Mutating a minibinder against a CheW-like protein

The target is a CheW-like domain-containing protein from Alphaproteobacteria.

Target sequence, possibly a single domain of the protein: MNELLLMCTIAGRRAAIPAIEVQSVIEVENITPIPGTPDFILGLTALRSQALTVIDCSLALGLEETAEHSERRAAVVEFESHLYALLVEEAHDVGETRSEPVAVPGGFGEGWQRAACGMVETDGGPTLLVDIEHLISGPLREAA

Starting minibinder sequence: SALDELGDEIEKQAMERLQEIKEEGIEEIENNPNKSEEEKEKIKNEFLRRLYRAKFAITRELPKLLNAGKLDELLQFIKDKLEALVQFVKDQ

This is the structural model for those sequences.
């Protein structure tokens, strides 16, 4: 099945989100922290009349946070009637699948094994196909 | 606020027009008697790539231009993106 993808970089890896699942690509300027949430939930931001939960994708994968950037680009997705802003490093190129998904190879870590539907070929090379539900659920919860 | 409501309305109208262009463009490509099925699939894929690129460009630029008070620039930017999609289909 030939699918169109929002091509992006997450945690230093080539990744993609199905374009049909992306409501918008925005720049996130202001984030209001939410007390008591896991570290991968950076807080709330507003897009006009809509509230968005901002997700640090590297932390959601159980990895270290990425280098700070002056511009915070996000893919806006909806899950269970709630909007999320997934912070990504690149998010303006649109590609397409060149293969069926295969299992994520070993060596990517438990985060990607959980948060990817698989790996697909694209013109840019092997690409992790994001599983939005499992990405925004974050790493396996540990007692603090 | 009135600015938020204006932005929401502009986005709504832009997304509605994109959907119309998508539906009409796909139909025009599929009904082109001068193209093989393989050629039609390639044209549809490129059209949809351009459509999603336009969608994401519009949603990214809308808050920047609106909040900067550049309404005329915003409306022209959207118009240019939409016309380019229509022209792509016509050029096929």
């Amino acid at each position: 099945m030939n699918e169109l993808l929002l091509m992006c970089t997450i945690a230093g890896r080539r990744a993609a989100i199905p374009a049909i699942e992306v409501q918008s690509v925005i720049e996130v300027e202001n984030i209001t922290p939410i007390p008591g949430t896991p570290d991968f939930i950076l807080g709330l931001t507003a897009l006009r009349s809509q509230a968005l939960t901002v997700i640090d994708c590297s932390l959601a994968l159980g990895l270290e946070e990425t280098a700070e950037h002056s511009e915070r680009r996000a893919a806006v997705v909806e899950f269970e009637s709630h909007l999320y802003a997934l912070l990504v490093e690149e998010a303006h190129d649109v590609g397409e699948t060149r293969s069926e998904p295969v299992a994520v190879p070993g060596g990517f870590g438990e985060g990607w094994q959980r948060a990817a539907c698989g790996m697909v070929e694209t013109d840019g090379g092997p690409t992790l196909l994001v599983d939005i539900e499992h990405l925004i659920s974050g790493p396996l919860r540990e007692a603090a | 606020s009135a600015l938020d409501e204006l932005g929401d309305e502009i986005e709504k109208q832009a997304m509605e027009r994109l959907q119309e262009i998508k539906e009409e463009g796909i139909e025009e490509i599929e009904n082109n008697p001068n193209k093989s099925e393989e050629e039609k699939e390639k044209i549809k894929n490129e059209f949809l790539r351009r459509l999603y690129r336009a969608k994401f460009a519009i949603t990214r630029e809308l808050p920047k231009l609106l909040n900067a008070g550049k309404l005329d620039e915003l409306l022209q930017f959207i118009k240019d993106k939409l016309e380019a999609l229509v022209q792509f289909v016509k050029d096929q």

All structures and changes in binding described here are computed predictions, not experimental observations.

1. The first mutant combines R49V and Y52M in the binder's second helix. Arg49 rests on the target's Val94, and Tyr52 covers a hydrophobic patch formed by the target's Leu4, Ala19, Ile20 and Val94. The mutant ranks far lower than the starting design. Val49 touches Val94 and Glu96, but Met52 reaches only Ala19 and Val94, and the binder's Thr59 and Arg60 lose their hydrogen bonds to the backbone of target Val25. A slender methionine probably covers the patch less well than a ring, although either mutation could be responsible.

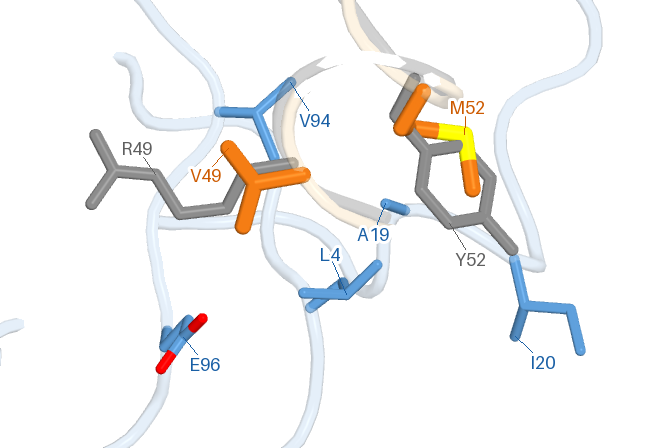
Y52M and R49V, with old side chains in gray, new ones in orange, and target residues Leu4, Ala19, Ile20, Val94 and Glu96 in blue. Here and below, any dashes link polar atoms that lie close in one sampled model; the discussion ignores those that don't recur across predictions.

2. D4W replaces a first-helix aspartate lying against the target's Arg48, and P63I replaces a second-helix proline that only grazes the same arginine. Together they are predicted to impair binding. Trp4 stays against Arg48 and Ile63 meets the target's Ile26 and Leu47, but the hydrogen bonds to its Val25 backbone again disappear. The added bulk may shift the helix away from that strand.

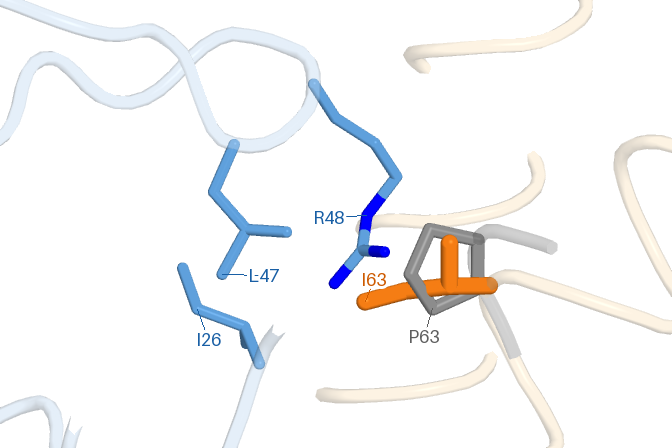
P63I near target residues Ile26, Leu47 and Arg48.

3. G7A adds a methyl group in the first helix, where glycine scarcely reaches the target's Arg48, and Y52W enlarges the ring over the hydrophobic patch. The mutant is expected to be a weaker binder. Ala7 contacts Arg48, Trp52 keeps the tyrosine's partners, and binder Arg49 gains a salt bridge to target Asp93. However, the binder's Asp8 loses its hydrogen bond to target Ser49, and its Lys55 loses one to the backbone of target Val22. The larger ring may fit only by displacing its neighbors.

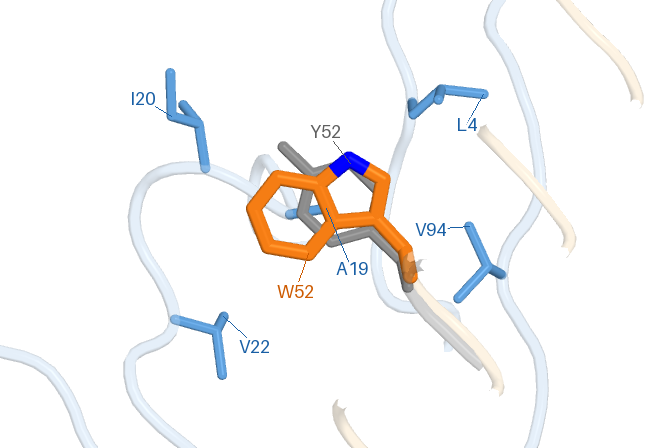
Y52W among target residues Leu4, Ala19, Ile20, Val22 and Val94.

4. T59I alters a second-helix threonine that sits against the target's Ser24 and hydrogen bonds to the backbone of its Val25. By the model, this mutant is far less likely to bind, and it cannot be placed reliably on the target. Isoleucine is branched like threonine but larger and without a hydroxyl, so it probably crowds the strand while leaving a polar backbone group unpaired.

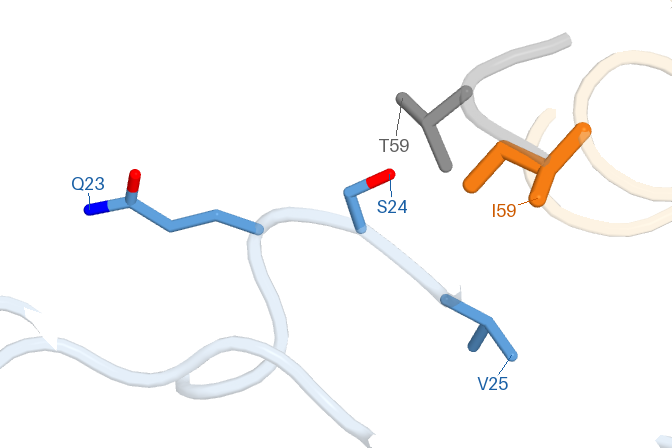
T59I beside target residues Gln23, Ser24 and Val25.

5. K55E reverses the charge of a second-helix lysine that contacts the target's Gln23 and hydrogen bonds to the backbone of its Val22. The change is predicted to destabilize the complex severely, and no dependable binding geometry emerges. Lysine presumably donates its hydrogen bond to a backbone carbonyl, which a negatively charged glutamate would instead repel.

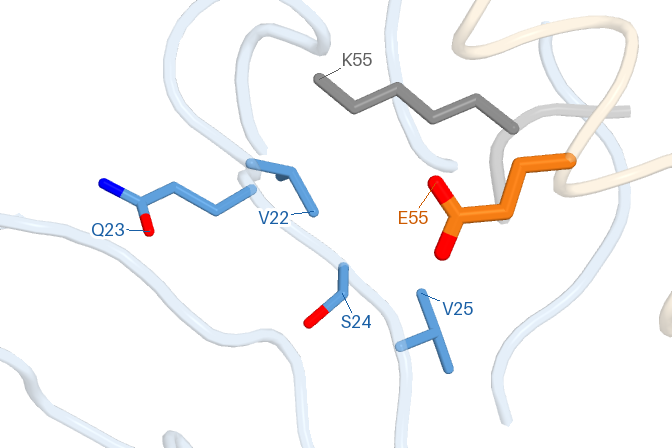
K55E beside target residues Val22, Gln23, Ser24 and Val25.

6. G7A now appears alone, at the glycine just within reach of the target's Arg48. The ranking is essentially unchanged, so the starting sequence remains the best design so far. Ala7 touches Arg48, and the binder's Glu41 and Asn45 pick up contacts with target Met1, to no evident benefit. Since the alanine is tolerated, Y52W is the likelier cause of the decline in mutant 3.

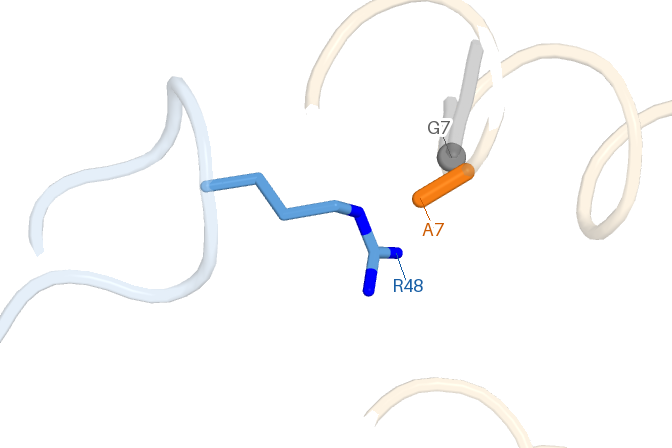
G7A next to target residue Arg48.

7. R53Y and F56L change the middle of the second helix. Arg53 forms a salt bridge with the target's Asp93 and leans on its Val94, while Phe56 nestles among the target's Leu6, Ala19, Val22, Val25 and Val94. The mutant ranks much lower, with no trustworthy model of the complex. Tyrosine cannot supply the salt bridge and leucine may underfill the hydrophobic pocket, but the two effects cannot be separated.

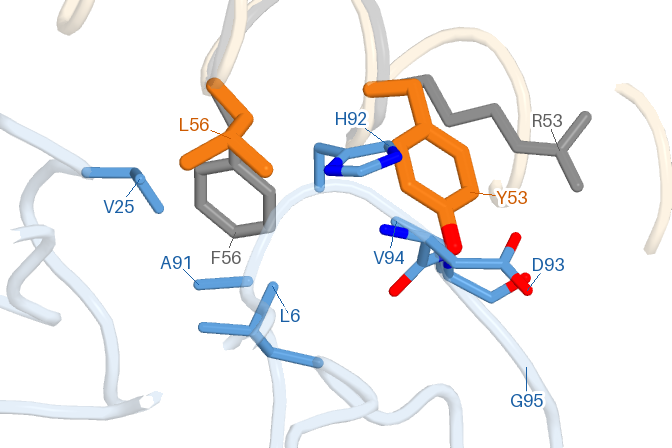
F56L and R53Y, overlaid on the earlier design's pose, with target residues including Leu6, Val25, Asp93 and Val94.

8. E11Q neutralizes a first-helix glutamate that forms a salt bridge with the target's Arg48, and L62Y replaces a second-helix leucine that only brushes that arginine. Predicted binding weakens. Gln11 finds no lasting partner, and Tyr62 remains marginal. The binder's Asp8 also loses its salt bridge to Arg48, while its Asp4 gains one and its Asn67 adds a hydrogen bond. These new bonds apparently do not compensate for the old ones.

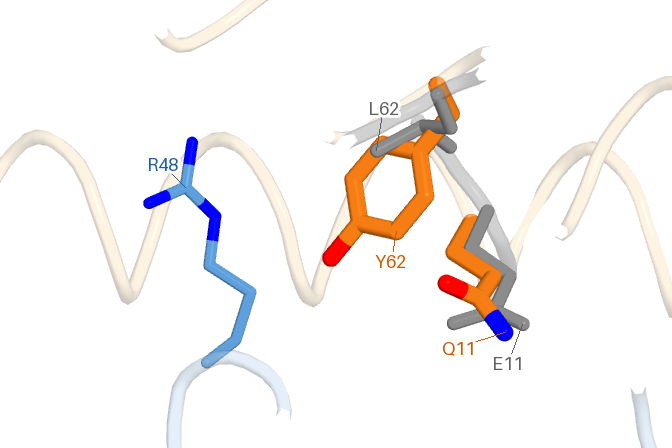
E11Q and L62Y around target residue Arg48.

9. Y52S removes the binder's ring from the target's Leu4, Ala19, Ile20 and Val94. This mutant is expected to be a far weaker binder, and the model finds no convincing position for it. A small, polar serine would leave the patch largely bare. Considered with the methionine and tryptophan mutants, this suggests that the site needs a flat hydrophobic group of about tyrosine's size.

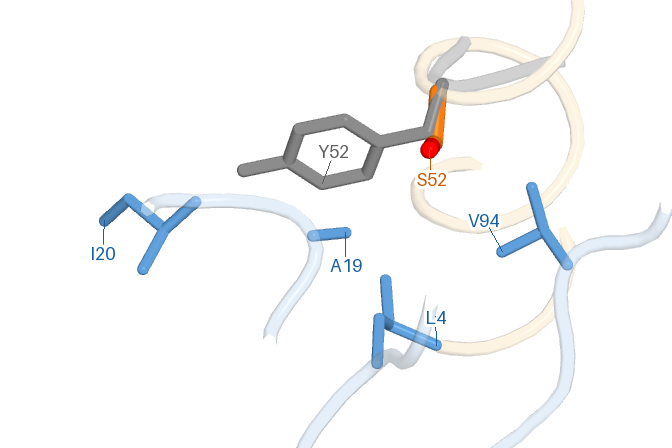
Y52S, overlaid on the earlier design's pose, with target residues Leu4, Ala19, Ile20 and Val94.

10. R49Q shortens and neutralizes the binder arginine resting on the target's Val94. Predicted binding stays about the same, and the mutation is not kept. Gln49 touches the target's Leu4 and Val94 and hydrogen bonds to its Glu96, while binder Arg53 gains a hydrogen bond to the Val94 backbone. A positive charge seems unnecessary at position 49, and extra contacts do not guarantee a higher rank.

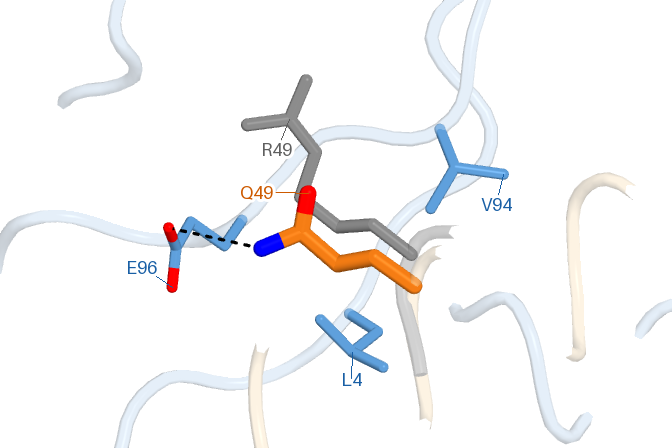
R49Q with target residues Leu4, Val94 and Glu96.

11. D4N removes the charge from the binder aspartate alongside the target's Arg48. The mutant ranks level with the starting design, which is retained. Asn4 makes the same contact. Asp4 has no salt bridge in the starting complex, which may explain why its charge matters so little.

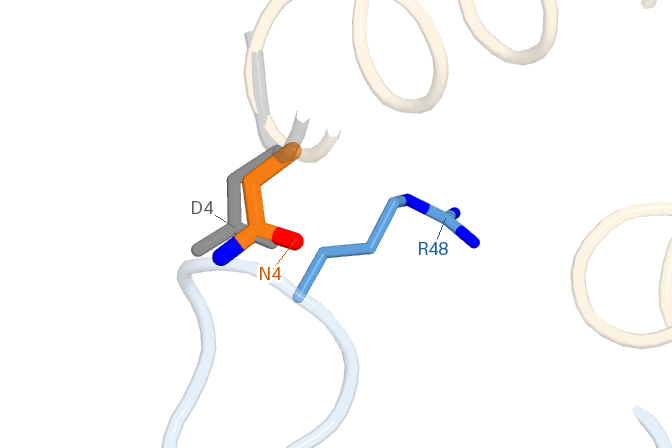
D4N next to target residue Arg48.

12. N45M lengthens a second-helix residue that only skims the target's Asn2, Leu4 and Glu96. The mutation is predicted to improve binding, and this mutant becomes the best design so far. Met45 settles against all of these residues, and binder Phe56 adds a contact with target Ser24. The flexible, nonpolar side chain probably fills space that asparagine leaves open, extending the hydrophobic contact around Leu4.

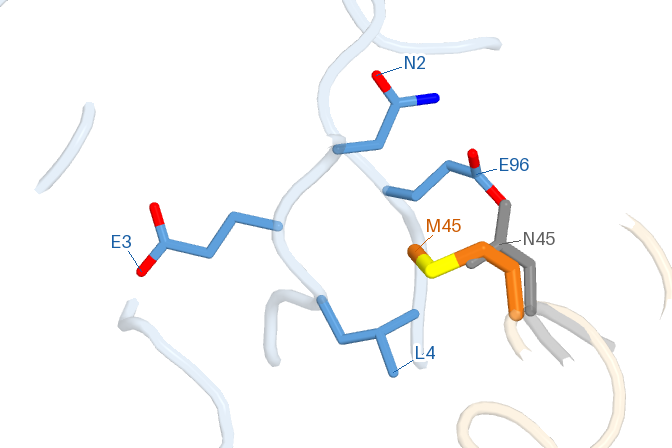
N45M with target residues Asn2, Glu3, Leu4 and Glu96.

13. R49T and R60Y replace two second-helix arginines in the N45M design. Arg49 touches the target's Val94 and lies near its Arg98, while Arg60 makes a backbone-to-backbone hydrogen bond with the target's Val25 and lies near its Arg73. The mutant ranks higher and is now the best design so far. Tyr60 keeps the backbone bond, lies across the target's Val25, Ile26, Glu27 and Arg73, and hydrogen bonds to its Glu71 and Arg73. Thr49 still touches Val94, although binder Leu48 loses contact with target Leu4. The tyrosine's contacts offer a plausible explanation, but both mutations remove a like-charge pairing and either may contribute.

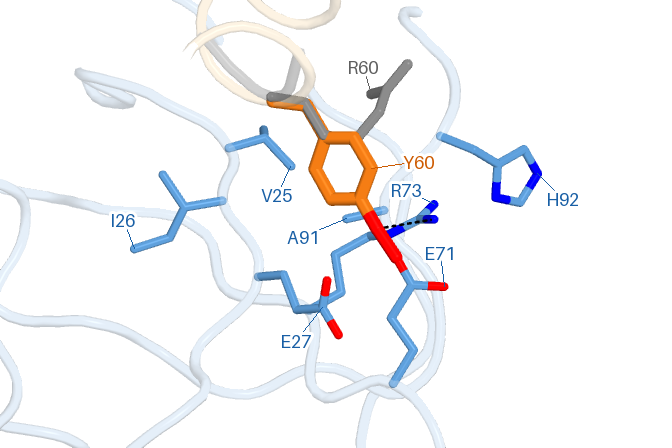
R60Y with target residues including Val25, Ile26, Glu27, Glu71 and Arg73.

14. Y60K replaces that tyrosine on the target's Val25–Glu27 strand, and K64A trims a lysine, one helical turn along, that forms a salt bridge with target Glu27. By the model, the pair makes binding less likely. Lys60 preserves the backbone bond but loses the ring's contacts and returns a positive charge to the vicinity of target Arg73. Ala64 has no consistent partner. Both lost contact and renewed repulsion probably play a part.

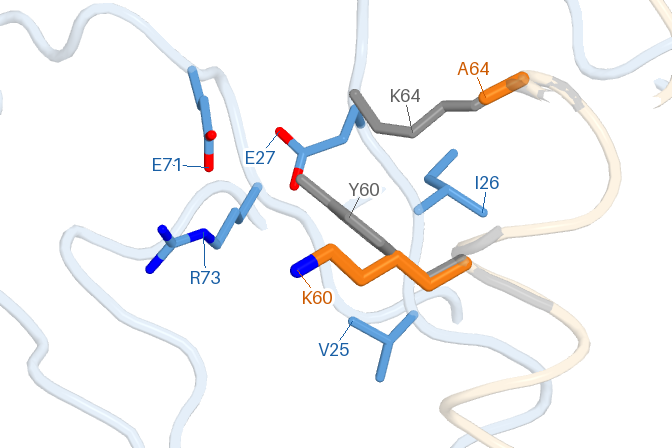
Y60K and K64A with target residues Val25, Ile26, Glu27, Glu71 and Arg73.

15. D4V changes the binder aspartate beside the target's Arg48, and T59Y changes the threonine that touches target Ser24 and bonds to the Val25 backbone. The mutant ranks below the best design so far. Val4 and Tyr59 still touch Arg48 and Ser24, respectively, but the bond to Val25 is gone, as is the one from binder Lys55 to target Val22. Tyrosine's hydroxyl is probably too far out to stand in for threonine's. This agrees with T59I, although D4V may share the responsibility.

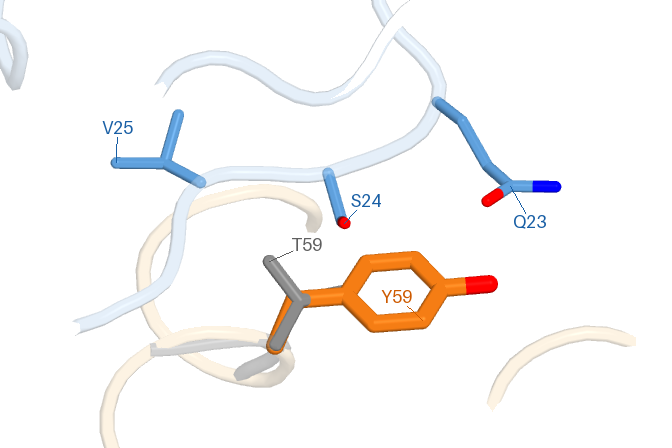
T59Y beside target residues Gln23, Ser24 and Val25.

16. E11F replaces the binder glutamate that forms a salt bridge with the target's Arg48, and T49R restores arginine at the position touching target Val94. The combination is predicted to stabilize the complex and is carried forward as the best design so far. Phe11 lies against the target's Gln23 and Arg48, Arg49 keeps the Val94 contact, and binder Leu48 regains target Leu4. An aromatic face can stack against arginine, so it may replace the salt bridge in a way that glutamine in mutant 8 cannot. Neither mutation is tested alone, however.

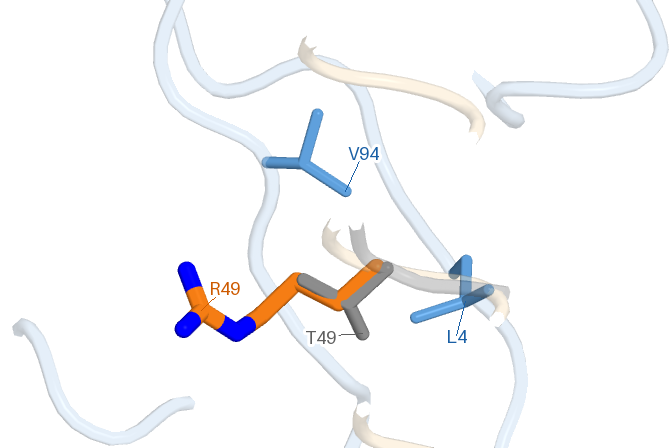
T49R with target residues Leu4 and Val94.

17. L48K and F56N put polar side chains at two hydrophobic positions in the second helix. Leu48 touches the target's Leu4, and Phe56 occupies the pocket lined by its Leu6, Ala19, Val22, Val25 and Val94. The pair is predicted to impair binding drastically, leaving the placement of the binder uncertain. Burying a charge or an amide against nonpolar residues is costly, and either could account for the result.

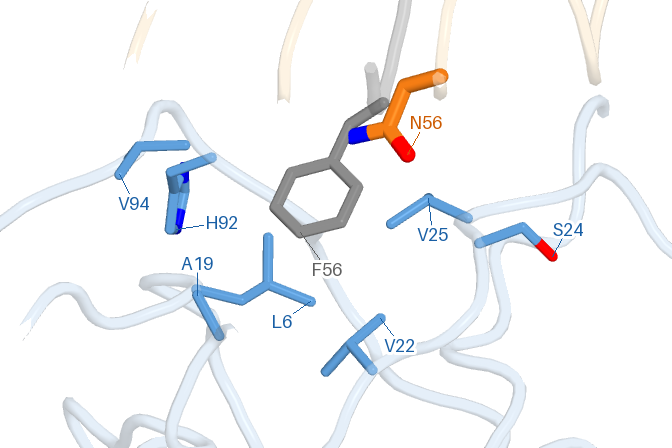
F56N with target residues including Leu6, Ala19, Val22, Val25 and Val94.

18. R49Y substitutes a ring for the binder arginine on the target's Val94. The mutant ranks far lower and yields no credible arrangement with the target. The contacts do not reveal why. Since arginine, glutamine and threonine all occur here in well-ranked designs, a broad, rigid ring may simply not fit.

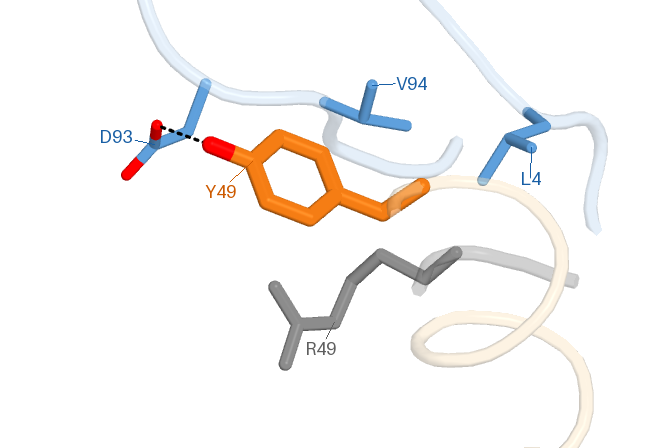
R49Y with target residues Leu4, Asp93 and Val94.

The best design overall is mutant 16, which differs from the start by E11F, N45M and R60Y. It ranks far higher than the starting design, and its interface is predicted with confidence.

Final sequence: SALDELGDEIFKQAMERLQEIKEEGIEEIENNPNKSEEEKEKIKMEFLRRLYRAKFAITYELPKLLNAGKLDELLQFIKDKLEALVQFVKDQ

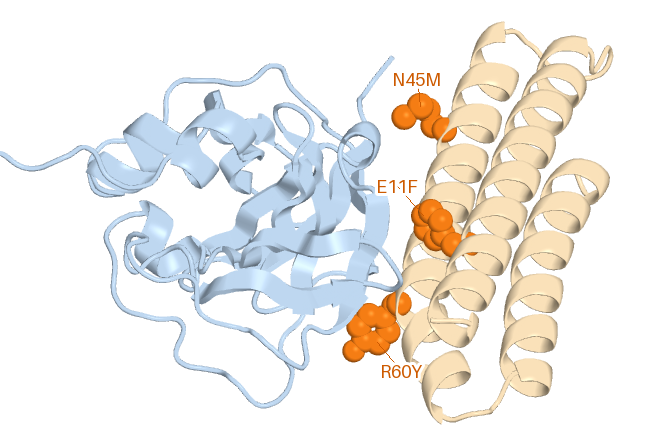
The final complex, with the target in pale blue, the binder in pale orange, and side chains that differ from the start as orange spheres.

The predictions favor a binder whose second helix presents Tyr52 and Phe56 to the hydrophobic surface around the target's Leu4, Leu6, Ala19 and Val94, flanked by nonpolar Met45 and Leu48. They also favor short, hydroxyl-bearing Thr59 and positively charged Lys55 to pair with the target backbone at Val25 and Val22. At the far end, the preferred design sets Tyr60 against the target's Val25–Glu27 strand and Arg73, and keeps salt bridges from binder Arg53 to target Asp93 and from binder Lys64 to target Glu27. From the first helix, Asp8 and Phe11 engage the target's Arg48. The evidence is most direct for binder positions 45, 52, 55 and 59, each of which is mutated alone.

Modest changes appear tolerable at binder positions 4, 7 and 49. The predictions argue against resizing Tyr52, replacing Thr59 with a larger residue, making position 55 acidic or placing tyrosine at 49. Less directly, they discourage a small or polar residue at 56 and a positive charge facing the target's Arg73. New contacts are favored where they fill open space while preserving the hydrogen bonds to the target's backbone.